# Fitting a helical minibinder to a GCN5-related N-acetyltransferase

Burying a nonpolar side chain can favor binding, while burying a polar one costs hydration that a partner must repay. The site on our target, a GCN5-related N-acetyltransferase from Intrasporangiaceae, poses both problems at once: its loops and helices mix aliphatic and aromatic groups with charges of both signs.

The target sequence is: MIELVRPTSLLADQWWELVDEFGTAAIHGSAYRPDDRADLERPGGLEAWVDLLASYEVDGSDLPEGWVPASYRWVIDDERLVGTITVRHRLTAALLVVGGHIGYAVRPSARRRGVATAALRQALGIAARFGVDPALVTCEDDNLASARTILAAGGVLEDVRGTSRRYWVPTAPRAGFHP

The starting binder, 72 residues long, is: MPNVEDLTDEEIDERFAELQRRLQDLIDGQPGAGDRALREGVRAAIEAHPAELEAVLEEYLAFEAAVEELRQ

Here is the predicted structure of the unmutated complex.
């Protein structure tokens, strides 16, 4: 069963295993930067970081200029940390090109279409809570796995901007029907 | 750097992909400053990152406009 949880230092060992598995690859939807690792590994560092991420979910929080409120979540598959997902509550000009409302990553050893699709569907519920409908989700034009994930979650292609495929995904169920 | 009119369609796509990758990396890198914000000062780290993101976005938009003009 896929569950979205708030990032927590209680899962520190699994978090660093996930980071190691990604290696140098970007962990989309995580807010993690490799340059920050030394600071986060210090005593109390990871706890402070996950608390900071939680604070960015509140509108009016002390955000970096040009950034938006966002909900940061970790993807749990039967108690295993398998990925990250972020729901941004508003769009900027940069997010209209790439990133969109929802960004996510699944660790290589846990990749199968069911994980990403289930995580995305739950993230659409979060987006709806914050008044986002529809949600913008993007992927690279040549990323067939991501395109299939977005389509399986109900995405409708708007266009390709540069090499960014842009999908709008309904976040609220229609009357009398739930996929 | 060659003018847009000298690029093949494949080279145009490669340039878009590179610019979009740079934007995505910058988008993913905030707000996860962690203890760096406490150690280096939250304001300095925040101000440096948005300027870098804006510069890459401006480069993307300029390239996009040049390609659109060429293809009309």
């Amino acid at each position: 069963m896929i569950e979205l949880v708030r990032p927590t230092s209680l899962l520190a060992d699994q978090w660093w295993e996930l980071v190691d598995e990604f290696g140098t690859a970007a962990i989309h939807g995580s807010a993690y930067r490799p340059d920050d690792r030394a600071d986060l590994e210090r005593p109390g560092g990871l706890e402070a970081w996950v608390d900071l991420l939680a604070s960015y979910e509140v509108d009016g929080s002390d955000l970096p200029e040009g950034w938006v409120p966002a909900s940061y979540r970790w993807v749990i598959d039967d108690e295993r940390l398998v990925g990250t997902i972020t729901v941004r509550h508003r769009l900027t000009a940069a997010l209209l090109v790439v990133g969109g409302h929802i960004g996510y990553a699944v660790r290589p050893s846990a990749r199968r279409r069911g994980v990403a699709t289930a995580a995305l569907r739950q993230a659409l519920g979060i987006a709806a809570r914050f008044g986002v409908d529809p949600a913008l989700v993007t992927c690279e034009d040549d990323n067939l796995a991501s395109a299939r994930t977005i389509l399986a979650a109900g995405g409708v292609l708007e266009d390709v901007r540069g090499t960014s495929r842009r999908y709008w995904v309904p976040t609220a169920p229609r009357a009398g029907f739930h996929p | 750097m060659p003018n847009v009119e000298d690029l093949t369609d494949e080279e145009i796509d490669e340039r878009f992909a590179e610019l979009q990758r740079r934007l995505q990396d910058l988008i993913d890198g905030q707000p996860g400053a962690g203890d760096r914000a406490l150690r280096e000062g939250v304001r300095a780290a925040i101000e440096a990152h948005p300027a870098e993101l804006e510069a890459v976005l401006e480069e993307y938009l300029a390239f996009e406009a040049a390609v659109e003009e060429l293809r009309q």

Every structure and change in binding described here is computed, not measured. Each variant is built on and compared with the baseline, the best design so far. Replacements are always in the binder, and target residues are identified as such.

## 1. P31->A

P31, in the binder's first helix, makes no consistent contact with the target. In the model, P31->A renders the binder about as sticky as before, and the baseline stands. The variant has no reliable docked pose, so we cannot say what alanine touches.

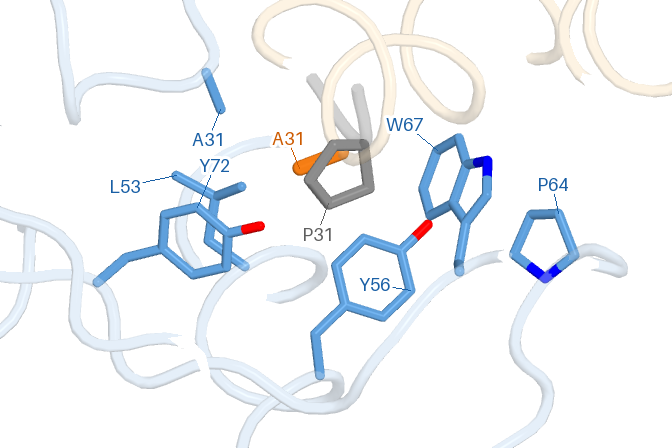
P31->A near target A31, L53, Y56 and W67, with the old side chain gray, the new one orange and target residues blue. Only one of the repeated predictions is pictured each time, with dashes for its possible hydrogen bonds; the text goes by what most predictions agree on, which may be fewer bonds.

## 2. L23->I + G34->Y

In the first helix, L23 rests on target V97 and G34 grazes target L40. I'd call this pair a predicted loser for binding, and it is dropped. No dependable pose emerges. Isoleucine branches closer to the backbone and tyrosine needs far more room than glycine, so either could spoil the fit.

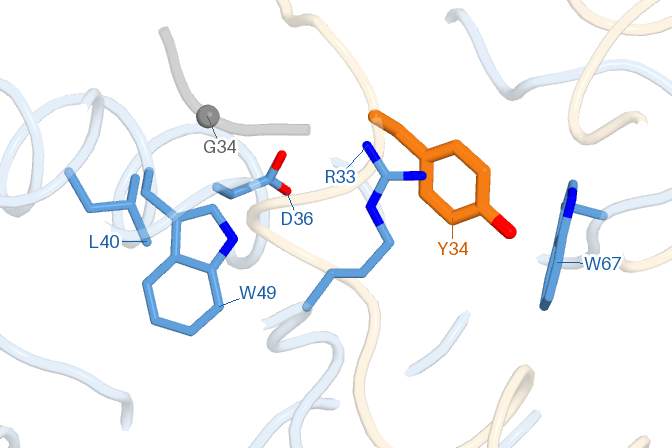
G34->Y overlaid on the baseline pose, near target R33, L40, W49 and W67.

## 3. Q20->A

Here we examine the first helix's Q20, which packs against target V98, T163 and S164 and hydrogen-bonds to target E140 and T163, including the latter's backbone. Predicted binding is diminished, so glutamine stays. The pose is uncertain, but a methyl group cannot make those hydrogen bonds, which probably explains the loss.

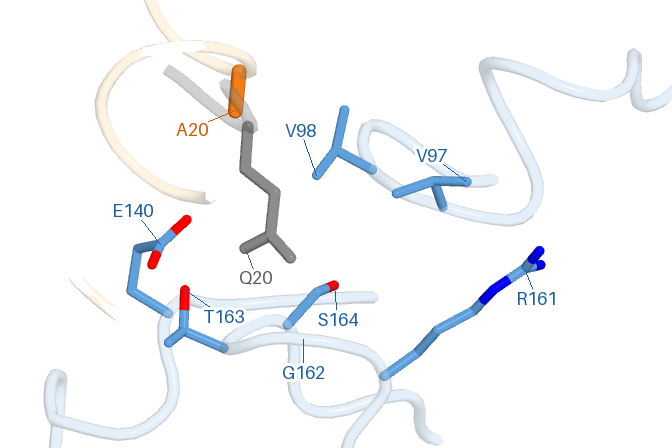
Q20->A overlaid on the baseline pose, near target V98, E140, T163 and S164.

## 4. L23->F + P31->K + L53->H

L23 touches target V97, P31 has no regular partner, and the binder's L53, in the second helix, lies against target A94. Together, the replacements render the modelled binder less sticky, and none is kept. With added bulk, charge and polarity arriving together and no trustworthy pose, we cannot single out a cause.

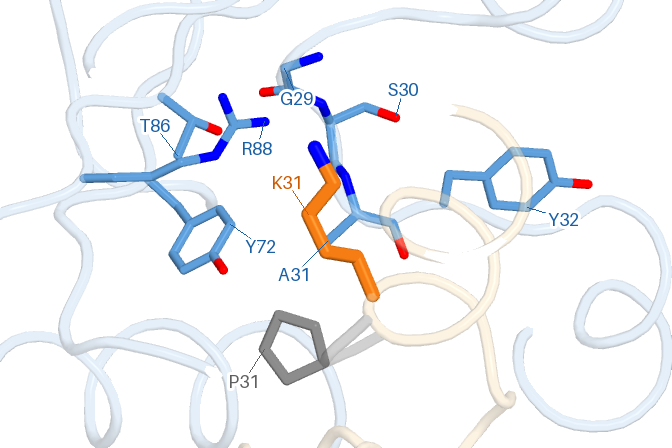
P31->K overlaid on the baseline pose, near target A31, Y32, Y72 and R88.

## 5. L57->K

L57, in the second helix, covers target A93 and A94. I'd call L57->K a loser for predicted binding, and leucine remains. The variant cannot be placed with confidence. Two alanines offer no compensating charge to a lysine, so this patch likely prefers a nonpolar partner.

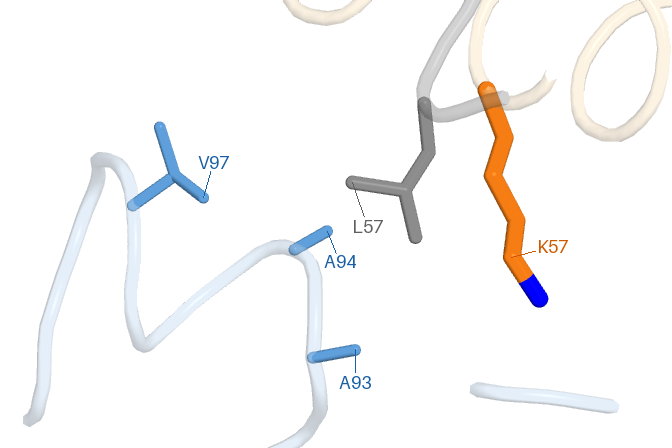
L57->K overlaid on the baseline pose, near target A93, A94 and V97.

## 6. L61->S

Next comes L61, a second-helix residue that only brushes target R161. Computed binding is diminished by serine, which is discarded. There is no reliable pose, and so faint a contact explains little. Serine favors helices less than leucine does, so the cost may lie within the binder.

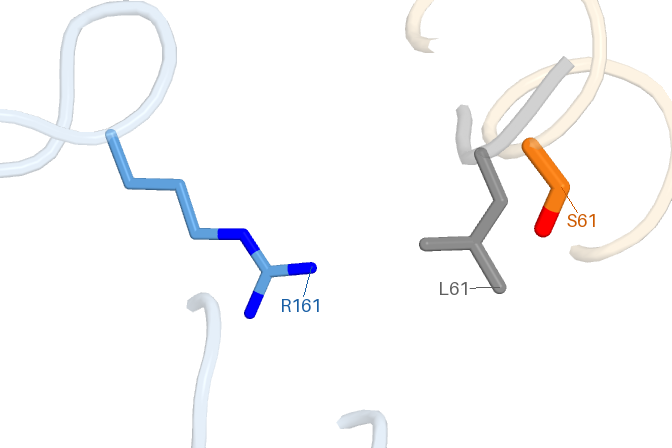
L61->S overlaid on the baseline pose, near target R161.

## 7. A17->V + D35->S + L57->K

In the first helix, A17 skims target T163 and D35 skims target D39; L57 again starts on target A93 and A94. This combination renders the binder less sticky in the prediction and is set aside. Its pose is unresolved. L57->K is unfavorable alone and may suffice to explain this, leaving the other two untested individually.

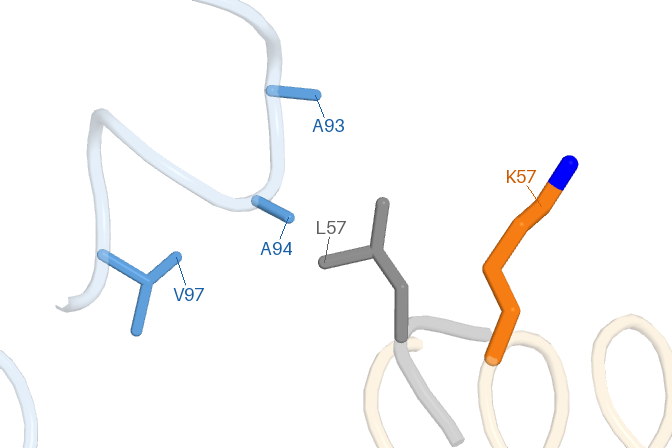
L57->K from this combination, overlaid on the baseline pose near target A93, A94 and V97.

## 8. G32->E + L53->Q + E64->R

First-helix G32 lightly touches target R33 and D36, and binder L53 packs against target A94. E64, in the second helix, forms a salt bridge with target R161. I'd call the trio a predicted loser, and the baseline holds. No convincing pose is found. Turning a salt bridge into two facing positive charges is a plausible cause, though it is not isolated.

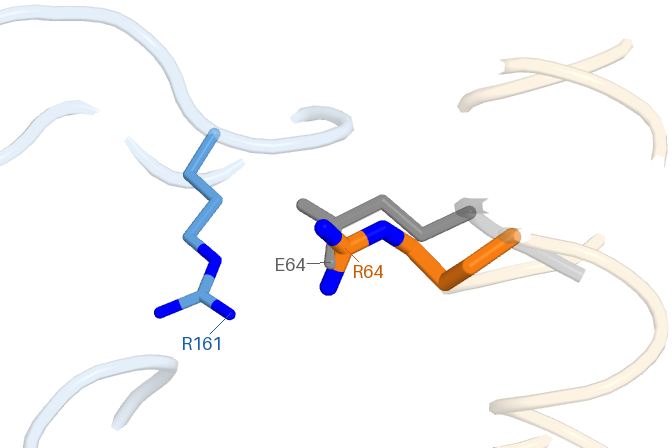
E64->R overlaid on the baseline pose, near target R161.

## 9. D35->L + P50->Q

Here D35 sits at the edge of target D39, and P50, in the second helix, rests on target E65. Predicted binding is greatly enhanced, and this variant becomes the baseline.

L35 packs against target A48 and W49, while Q50 hydrogen-bonds to target W67. Elsewhere, P31 gains contact with target A31, although I27 leaves target V98 and D28 loses its hydrogen bond to target H28. Leucine probably helps by removing an acid from beside another acid and covering nonpolar surface. Glutamine supplies a polar group that proline lacks, so the credit cannot be divided.

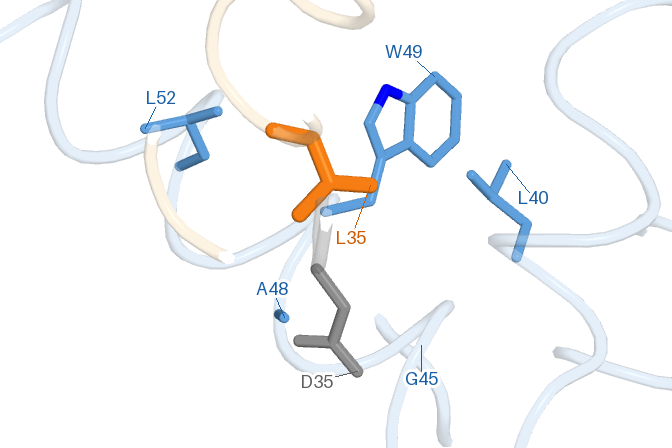
D35->L near target L40, A48, W49 and L52, with the earlier binder overlaid on this variant's pose.

## 10. G34->A

G34 now lies in faint contact with target L52, Y56 and W67. In the model, G34->A renders the binder far less sticky, so glycine is retained.

A34 packs against target W67, but Q20 loses its hydrogen bond to target E140 and its packing on target T163, and Q24 leaves target H28. Even a methyl group may be enough to shift the helix in this tight space, which would also fit the earlier variant containing tyrosine here.

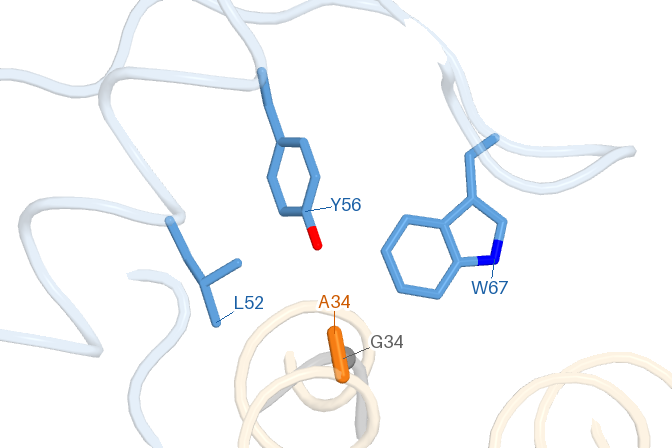
G34->A near target L52, Y56 and W67.

## 11. E54->R

E54, in the second helix, has no lasting target contact. I'd call E54->R a heavy loser for predicted binding, and it is not kept.

R54 finds no partner either. P31 loses contact with target A31, L53 and Y56, while I27 and D28 gain contacts. Nothing local explains so large an effect.

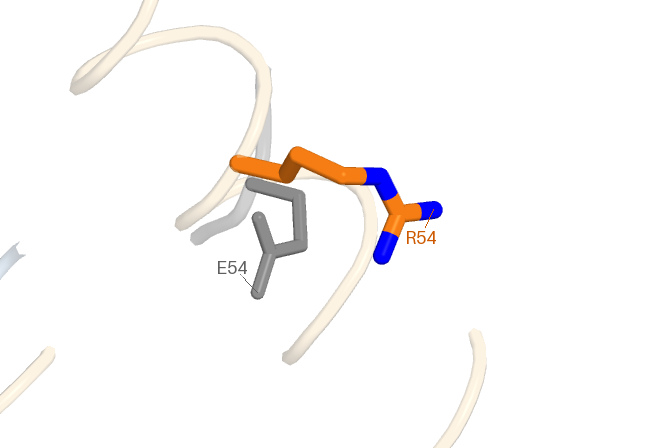
E54->R, with no target residue close enough to draw.

## 12. E40->R

Here we examine E40, a first-helix residue without a steady target partner. Computed binding is enhanced, and R40 joins the baseline.

R40 forms a salt bridge with target D39, which binder R39 gives up. L23 also gains contact with target V98, and binder R36 is no longer close to target R33. Placing a positive charge where a negative one sat near a target acid is the likely benefit.

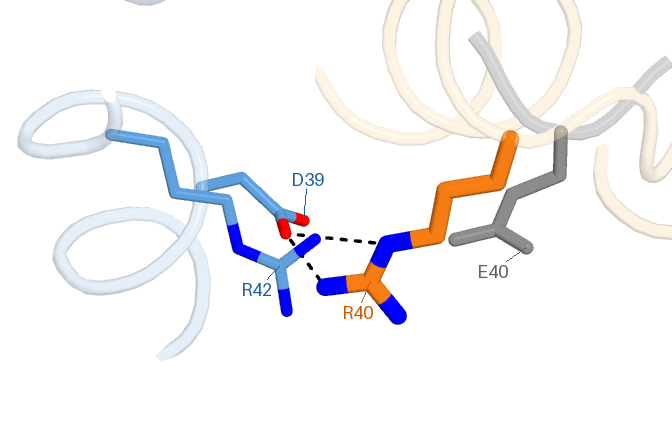
E40->R near target D39 and R42.

## 13. Q20->T

In this baseline, Q20 packs against target V98 and T163 and hydrogen-bonds to target E140 and T163. Q20->T renders the binder less sticky by prediction, and glutamine stays.

T20 keeps only the contact with target V98. Threonine can form hydrogen bonds but is probably too short to reach these partners. Together with the alanine result, this suggests that both length and polarity matter.

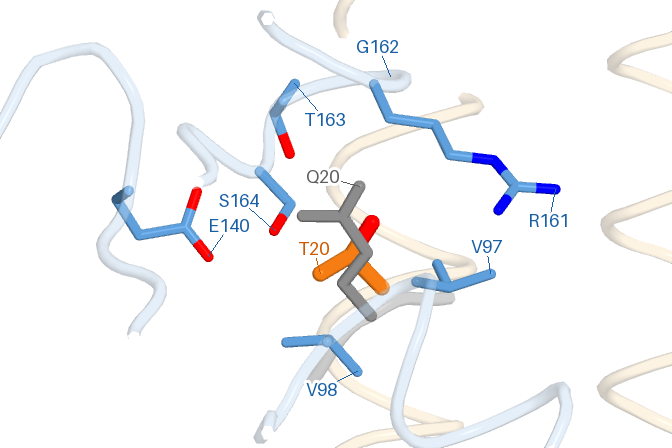
Q20->T near target V98, E140, T163 and S164.

## 14. L26->I + L61->I + E64->D

First-helix L26 grazes target R33, L61 grazes target R161, and E64 makes its salt bridge to that same R161. I'd call this set a major predicted loser, and it is dropped.

None of the new side chains holds a target contact, and Y60 loses its hydrogen bond to the backbone of target R161. Aspartate keeps the charge but is one methylene shorter, probably too short here. The two isoleucines may contribute by disturbing the helices.

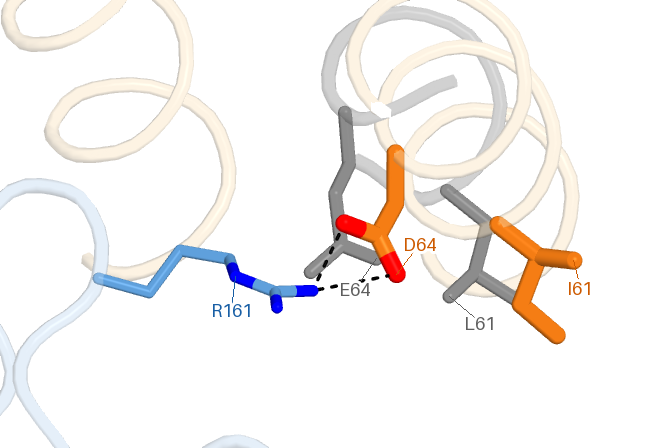
E64->D and L61->I near target R161.

## 15. I46->L + E64->R

Here I46, in the second helix, lies against target P64 and W67, while E64 pairs with target R161. Predicted binding is sharply diminished, and the baseline stands.

L46 keeps both of isoleucine's partners. R64 still touches target R161, but now brings like charges together. Repulsion in place of a salt bridge is the likelier cause, although neither replacement is tested alone.

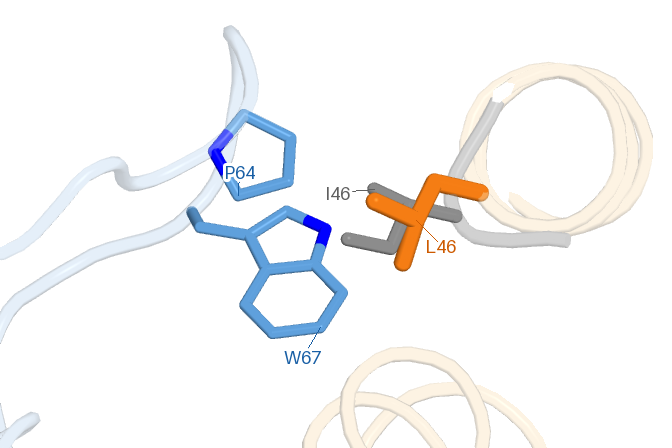
I46->L near target P64 and W67.

## 16. D13->K + P31->A + H49->N

First-helix D13 rests on target T163, P31 packs against target A31, L53, Y56 and Y72, and second-helix H49 brushes target R33. Together, the replacements render the modelled binder stickier, and all three enter the baseline.

The new side chains touch the target only lightly. Elsewhere, D25 gains a salt bridge to target R33, D28 packs against that arginine, and R39 meets target A48. Some contacts disappear, including Q20's hydrogen bond to target E140. The binder may be settling into a better overall fit, but no single replacement earns the credit; P31->A alone was roughly neutral in the starting design.

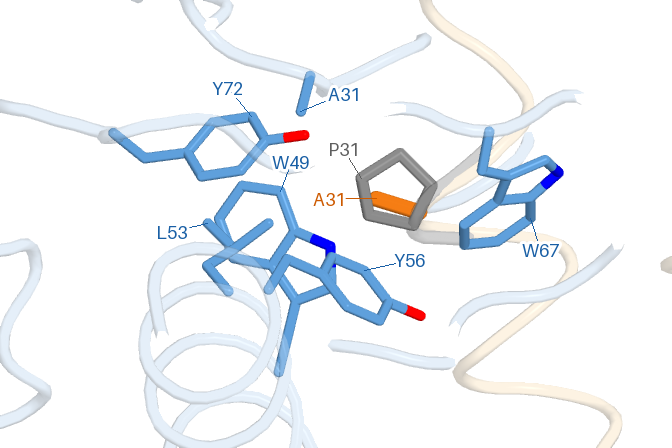
P31->A near target A31, W49, L53, Y56, W67 and Y72.

## 17. A31->L + Q50->F

Binder A31 lightly touches target A31, W49, L52, L53, Y56 and W67, while Q50 now only skims target E65, G66 and W67. I'd call this pair a strong loser for predicted binding, and neither is kept.

L31 packs against target A31, L53, Y56 and W67, and F50 against target E65 and G66. However, L35 leaves target A48, and R39 loses its hydrogen bonds to the backbone of target P43 and G44. The added bulk may gain local contact by displacing its neighbors.

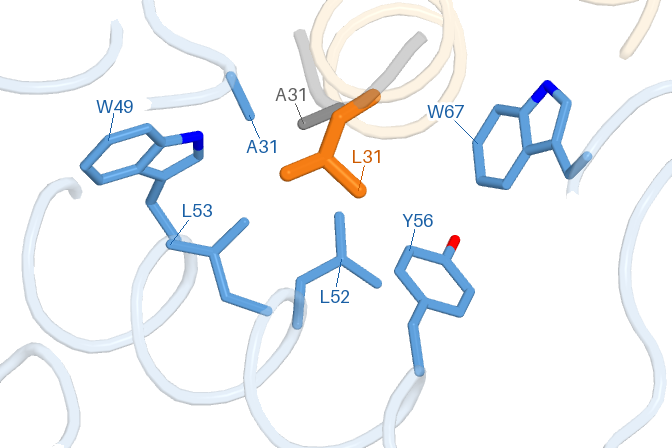
A31->L near target A31, L53, Y56 and W67.

## 18. Q20->H + G29->N

Here Q20 packs against target V97, V98 and T163 and hydrogen-bonds to T163, while first-helix G29 grazes target R33. Computed binding is greatly diminished, so the baseline is unchanged.

H20 touches target V98 and S164 but makes no hydrogen bonds. N29 packs against target R33, whose salt bridge with D25 disappears. A rigid ring may not reproduce glutamine's geometry, and asparagine may crowd the arginine; either could matter.

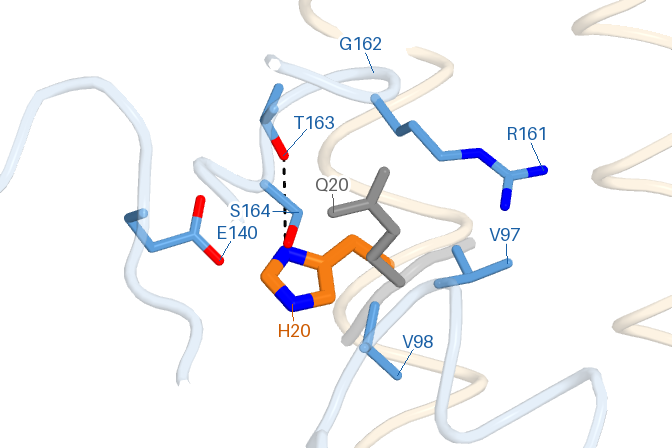
Q20->H near target V97, V98, T163 and S164.

## The final design and what the target wants

The best design is variant 16, which carries D13->K + P31->A + D35->L + E40->R + H49->N + P50->Q. It is predicted to bind far better than the starting design, with a confidently modelled interface.

Its sequence is: MPNVEDLTDEEIKERFAELQRRLQDLIDGQAGAGLRALRRGVRAAIEANQAELEAVLEEYLAFEAAVEELRQ

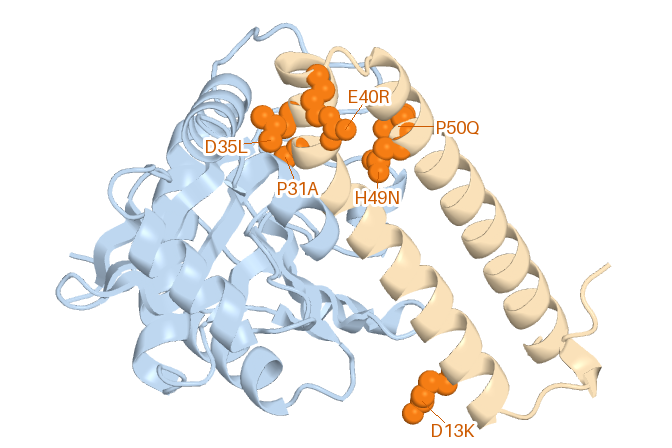
The final complex, with the target pale blue, the binder pale orange and side chains that differ from the start as orange spheres.

The predictions favor nonpolar side chains on the target's nonpolar patches: L35 on target A48 and W49, and L57 on target A93 and A94. The final model adds L23 and Y60 on target V97, I27 on target L95, and I46 on target P64 and W67, though none of these is tested alone.

They also favor polar groups with the right reach and charge. Q20 hydrogen-bonds to target T163, R40 pairs with target D39, and E64 pairs with target R161. D25 with target R33, R36 with target D36, and R39 with the backbone of target P43 and G44 extend this network.

The predictions argue against shortening Q20, putting lysine at 57 or serine at 61, and, for reasons the contacts leave unclear, arginine at 54. With less certainty, they discourage shortening or reversing the charge of E64. Finally, they favor glycine at 34 and, more tentatively, a small residue at 31, where extra bulk appears to cost more elsewhere than it gains locally.